# A nanobody against the archaeal protein Alba

A tryptophan on one helix of Alba, an archaeal DNA/RNA-binding protein, offers a broad aromatic face to the nanobody studied here. The rest of the site runs along that helix and onto a second helix and its adjoining loop.

Target sequence: MDSQLDTIRVGKKEVWAYVTACITSFNSGCKELTIRARGSAISKAVDVVNSLERSFLRKVEVKEIKISSDELDDGNKKVWKSAIEIKIAVS

Starting nanobody: QVQLVESGGGLVQAGGSLRLSCAVSGRISDSLAVGWFRQAPGKEREFVAGIIWYAGVAYVADSAKGRFTISRDNAKNSVYLQMDSLKPEDTALYYCAAVDMGRNPGLIRVEDVDYWGQGTQVTVSS

This is the structural model for those sequences.
Amino acid sequence: MDSQLDTIRVGKKEVWAYVTACITSFNSGCKELTIRARGSAISKAVDVVNSLERSFLRKVEVKEIKISSDELDDGNKKVWKSAIEIKIAVS
Amino acid sequence: QVQLVESGGGLVQAGGSLRLSCAVSGRISDSLAVGWFRQAPGKEREFVAGIIWYAGVAYVADSAKGRFTISRDNAKNSVYLQMDSLKPEDTALYYCAAVDMGRNPGLIRVEDVDYWGQGTQVTVSS
């Protein structure tokens, strides 16, 4: 159930930090990762995947891309955020 | 702003081992990746191995996988390439190289490299 090594949530850090996290997970034996991001972090999530494909020696394959509009409840009011989920694999 | 000084090259018999060192100095940041390229006579310079400085996360070209290991020593600000089971085709000039991953998060392509060392010769005899 818990998949902590196979999910990377893109937030405020620089692209290279998330790329590093992905490489760490693949080096630990993971074959697939899910890259998740909301709002302004979506562009950064795509940058992470593109950087891996350009800069990683192993073939990186994009298996699936899902887009959605997430409803968030922060206790005060309803907030909508665009979201992306990118599933990648190494062979 | 970053200086790279290689050492440890030399002549070794096939099947032997050699350890290359790269002393890293200057402005070292968390976004630095450091690694090794090599150039055999008549061939283009090619990536061998790299390590992400702050995390110590390594990645190695297929031709070197299982035989070469890259590591970092924080106390000495150095990166090492341990080369085992050496073959004559490993004969090349080996270069330490570095990239600022804040600009381009990869150290695989020659054109993306920000800093080069002077090179150290590795010669593997039959």

All structures and outcomes below are computed, and none has been confirmed by experiment. Numbering is sequential along each chain and follows no antibody scheme.

Initially, the nanobody's Ser31 (CDR1), Tyr54 (CDR2), Met101 and Pro105 (CDR3) surround Alba's Trp16. CDR2 also lies along the target's Thr20, Ile23 and Asn27, while CDR3 covers its Ser51 and the stretch from Arg54 to Leu57. Each variant alters the running best, at first this starting design, and is compared with it.

## M101E

With M101E, the nanobody is predicted to bind far worse. Met101 in CDR3 rests against Alba's Trp16, whereas the glutamate variant has no reliable pose. A carboxylate is probably a poor substitute for a flexible, nonpolar chain beside an indole ring.

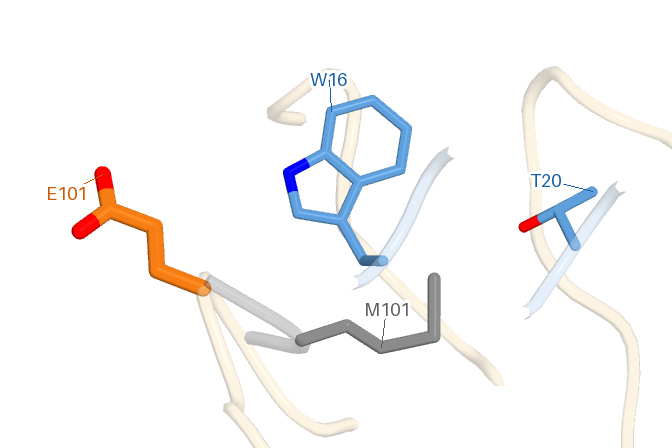
M101E, laid onto the earlier pose near Alba's Trp16 and Thr20, with the old side chain gray, the new one orange and target residues blue. Throughout, dashed lines are the polar contacts of just the one model drawn; the text counts only contacts that most of the models share.

## M101R + G106L

Predicted affinity decreases sharply with M101R + G106L, and the model cannot place the nanobody with confidence. Arginine brings charge to the contact with Alba's Trp16, while leucine adds bulk where CDR3's Gly106 only grazes the target's Ser55. Either could be responsible.

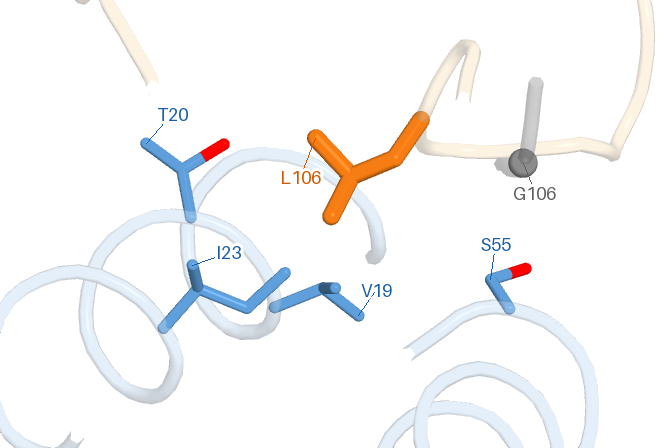
G106L with Alba's Val19, Thr20, Ile23 and Ser55.

## A58G

A58G leaves predicted affinity about the same and is not kept. The backbone of Ala58 in CDR2 hydrogen-bonds to Alba's Asn27, which glycine merely brushes. Weakening this contact alone appears to cost little.

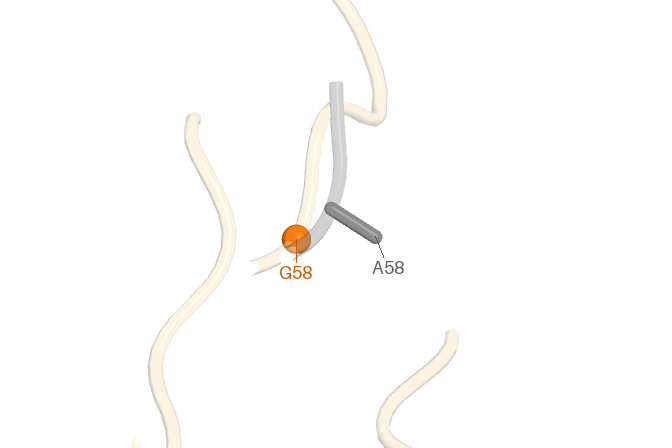
A58G, with no target residue near enough to draw.

## Y54V + N104E

The Y54V + N104E variant is much less likely to bind, by the model, and finds no dependable pose. Valine removes the CDR2 ring that lies on Alba's Trp16. Glutamate replaces CDR3's Asn104, which hardly reaches the target's Arg54, and any attraction between those charges fails to rescue the pair.

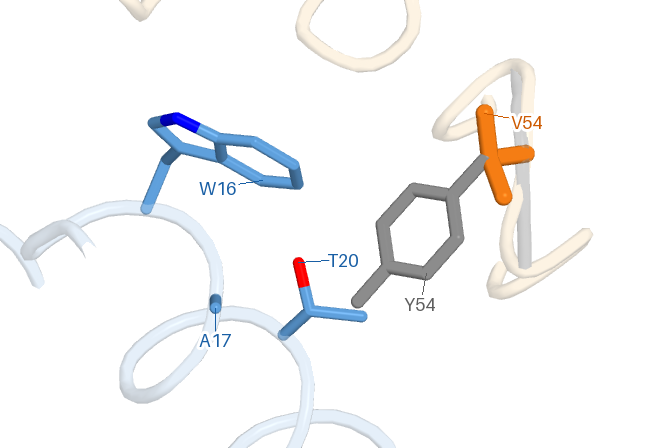
Y54V, laid onto the earlier pose, with Alba's Trp16, Ala17 and Thr20.

## M101F + N104L

M101F + N104L is also predicted to bind far worse. Both CDR3 replacements are hydrophobic, yet no convincing complex forms. Phenylalanine may be too rigid for methionine's place against Alba's Trp16, although the leucine, replacing a polar residue near the target's Arg54, could also be at fault.

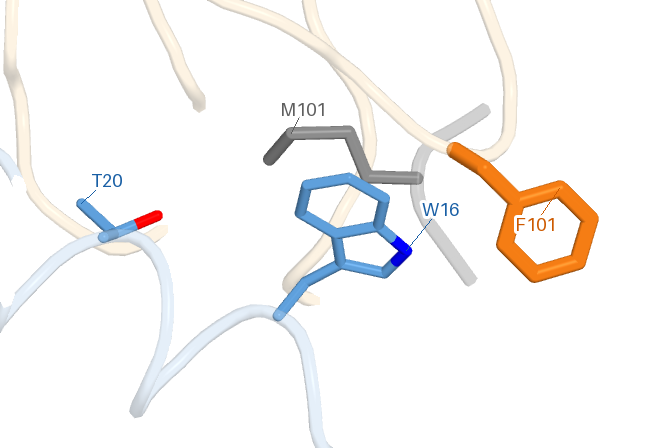
M101F with Alba's Trp16 and Thr20.

## Y54H

Predicted affinity hardly moves with Y54H, so tyrosine stays. The smaller, more polar histidine gives up the packing on Alba's Trp16 and makes no lasting target contact. In this design, the tyrosine therefore seems dispensable.

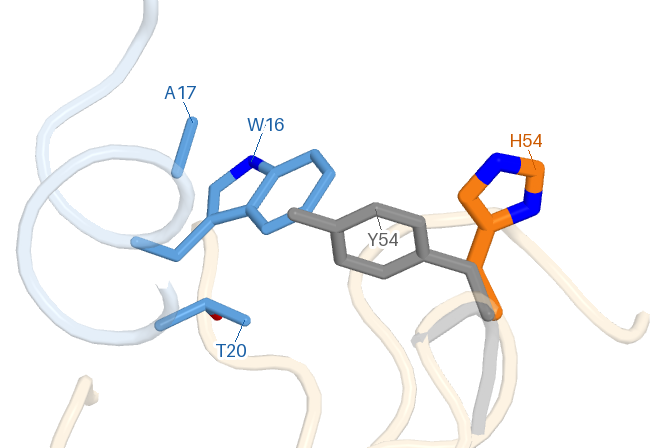
Y54H with Alba's Trp16, Ala17 and Thr20.

## V57A

V57A is about as likely to bind as the running best, by the model, and is set aside. Alanine at this CDR2 position still meets Alba's Ile23, suggesting that a small nonpolar group suffices. Elsewhere, the nanobody's Arg109 stops packing against the target's Arg54.

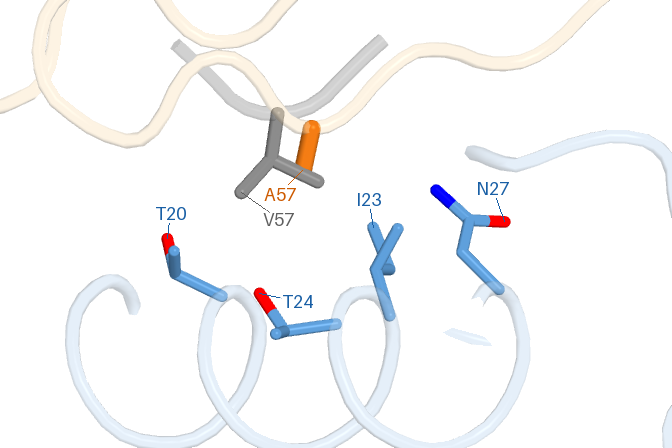
V57A with Alba's Thr20, Ile23, Thr24 and Asn27.

## A55K + R109K

A55K + R109K is predicted to bind far better and becomes the running best. In CDR2, Ala55 skims Alba's Thr20, while the lysine has no persistent partner. In CDR3, Lys109 packs on the target's Arg54 as arginine did, but without the close approach of like charges.

The nanobody's Tyr54 and Met101 gain contacts with Alba's Ala17 and Val19 respectively, and the Pro105 backbone hydrogen-bonds to the target's Ser51. Reduced repulsion may let the loops seat better, but neither change is tested alone.

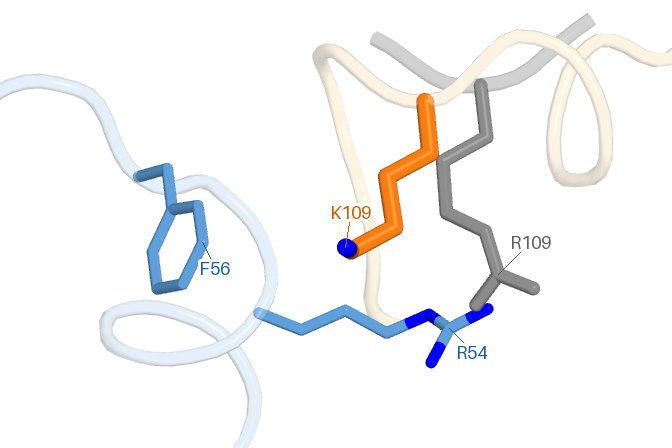
R109K with Alba's Arg54 and Phe56.

## Y54S + L107F

With Y54S + L107F, predicted affinity decreases greatly. The nanobody's Tyr54 covers Alba's Trp16, Ala17 and Thr20, whereas serine scarcely reaches the tryptophan. CDR3's Leu107 packs on the target's Ser55 and bonds to it through the backbone, and phenylalanine keeps neither interaction.

Although the nanobody's Lys55 now meets Alba's Thr20, Met101 and Pro105 lose contacts, including those just gained. Both loops seem disturbed, and the blame cannot be divided.

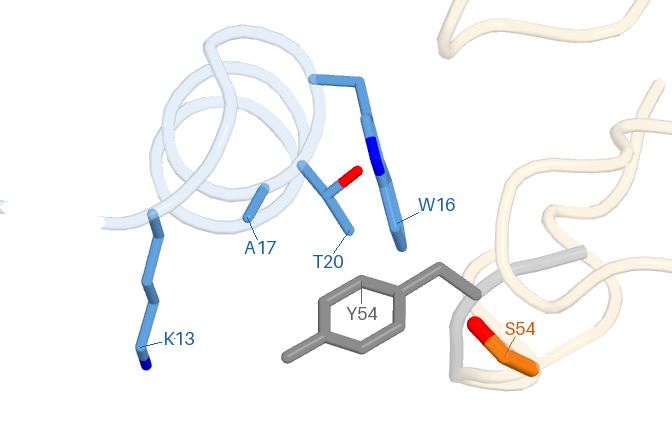
Y54S with Alba's Lys13, Trp16, Ala17 and Thr20.

## M101Y

M101Y makes the nanobody much less likely to bind, by the model. Methionine here touches Alba's Trp16 and Val19, while tyrosine yields no trustworthy pose. Since charged and aromatic replacements both fare badly, the position probably needs a slender, flexible hydrophobe.

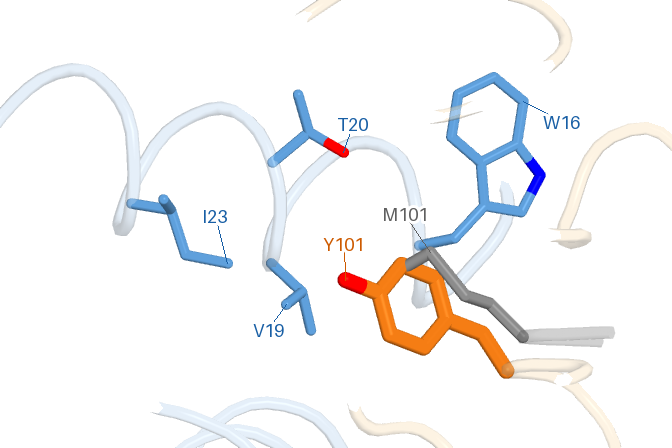
M101Y with Alba's Trp16, Val19, Thr20 and Ile23.

## I52L + D112E

I52L + D112E is predicted to bind far worse, with no well-defined complex. CDR2's Ile52 sits on Alba's Thr20, and CDR3's Asp112 forms a salt bridge with the target's Arg54. Both changes preserve chemistry but alter branching or reach, so geometry likely matters at one or both positions.

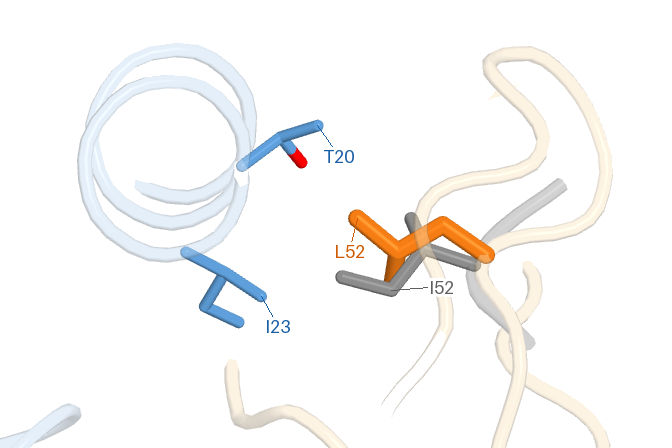
I52L, laid onto the earlier pose, with Alba's Thr20 and Ile23.

## P105R

Predicted affinity increases with P105R, which is carried forward. Pro105 packs on Alba's Ser51 and Arg54 and hydrogen-bonds to the former, whereas arginine only grazes the target's Ser55 and Phe56.

The benefit may be indirect, with CDR3 resettling once freed of proline's ring. The nanobody's Ile52 and Met101 now reach Alba's Phe56, and Asn104 reaches its Val15. In exchange, Met101 leaves the target's Val19, Leu107 stops packing on its Ser55, and Glu111 loses a salt bridge to its Arg54.

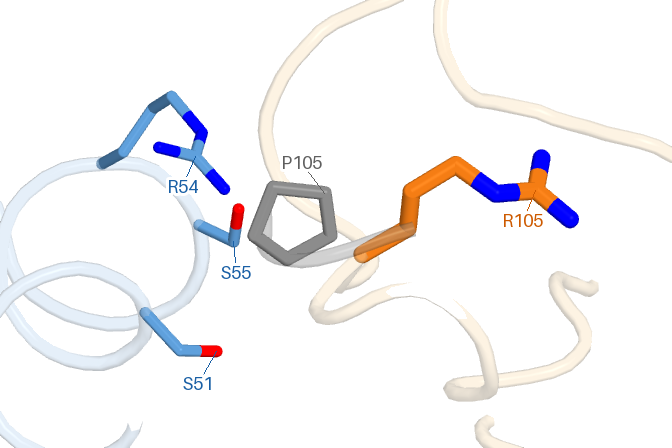
P105R with Alba's Ser51, Arg54 and Ser55.

## I108L

The I108L variant is more likely to bind, by the model, and is adopted. Leucine keeps this CDR3 position against Alba's Ser55 and Phe56 but lets go of its Arg58, while the nanobody's Tyr59 gains contact with the target's Ile23. Moving the branch away from the backbone may allow a closer fit.

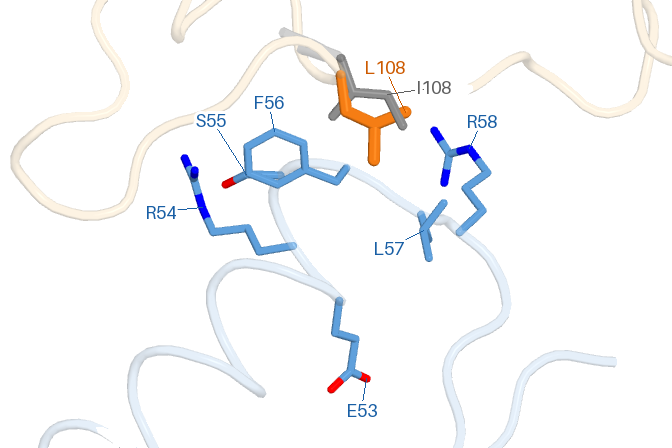
I108L with Alba's Glu53, Arg54, Ser55, Phe56, Leu57 and Arg58.

## V110P

V110P has no appreciable effect on predicted affinity and is not retained. Neither residue makes sustained contact with Alba, and CDR3 apparently tolerates a constrained backbone here.

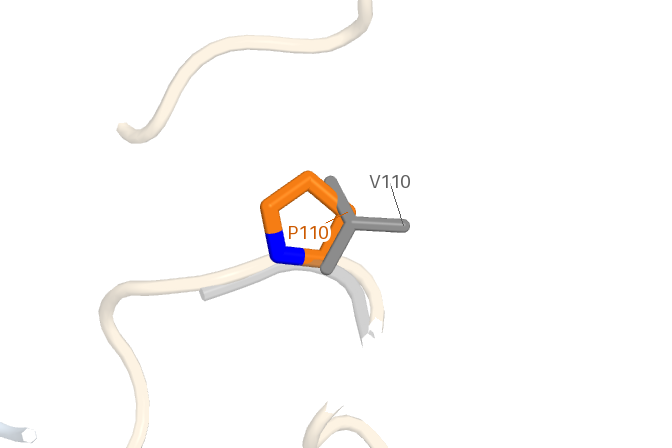
V110P, with no target residue within drawing distance.

## Y59P

Y59P brings a large decrease in predicted affinity. CDR2's Tyr59 spans Alba's Ile23 and Phe56, but proline reaches only the isoleucine. The nanobody's Ile52 and Met101 also leave that phenylalanine, and Ala58 loses its bond to the target's Asn27. New packing of Leu108 on Alba's Arg54 does not compensate. Proline probably both removes a useful ring and distorts the backbone.

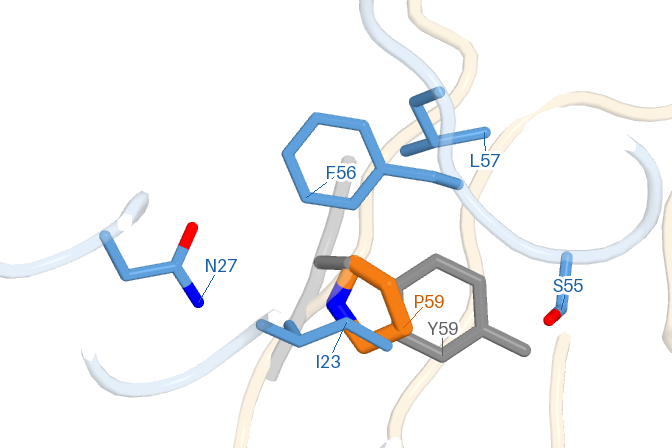
Y59P with Alba's Ile23, Asn27, Ser55, Phe56 and Leu57.

## A58S

A58S is predicted to bind about equally well, and alanine is kept. The hydrogen bond to Alba's Asn27 survives, as suits an interaction made by the backbone. Another appears between the nanobody's Gly106 backbone and the target's Ser55, without evident benefit.

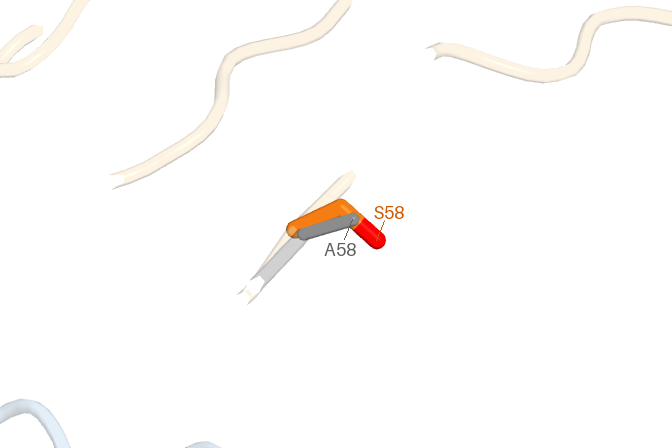
A58S, with no target residue close enough to show.

## The resulting design

The best design carries A55K + P105R + I108L + R109K. It has a confidently modelled interface and is predicted to bind far better than the start.

Final nanobody: QVQLVESGGGLVQAGGSLRLSCAVSGRISDSLAVGWFRQAPGKEREFVAGIIWYKGVAYVADSAKGRFTISRDNAKNSVYLQMDSLKPEDTALYYCAAVDMGRNRGLLKVEDVDYWGQGTQVTVSS

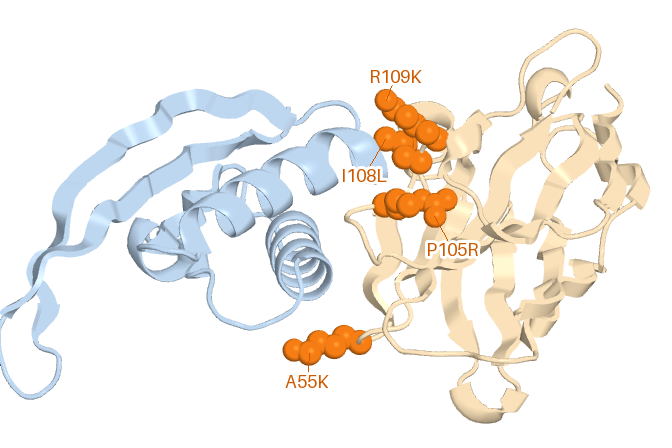
The whole final complex, with Alba pale blue, the nanobody pale orange and the changed side chains as orange spheres.

## What Alba wants from a binder

The predictions favor nonpolar packing around Alba's Trp16 and Phe56. The nanobody's Met101 bridges the two, and no charged or aromatic replacement tried is tolerated. Asp30, Ser31 and Tyr54 also line the tryptophan, although histidine can stand in for the tyrosine in the starting design. Ile52, the ring of Tyr59 and Leu108, preferred to isoleucine, gather on the phenylalanine.

At Alba's Arg54, the favored design keeps Asp112 for a salt bridge and has lysine at binder position 109. That lysine again lies near the target's positive charge in the final complex, so relief of repulsion remains an uncertain explanation. Backbone hydrogen bonds join the nanobody's Ala58, Asn104 and Leu107 to Alba's Asn27, Ser51 and Ser55 respectively.

Small side chains suffice at binder positions 57 and 58, and arginine is preferred to proline at 105. The predictions argue against replacing Met101, placing proline at 59, or changing Ile52 and Asp112 together, even conservatively.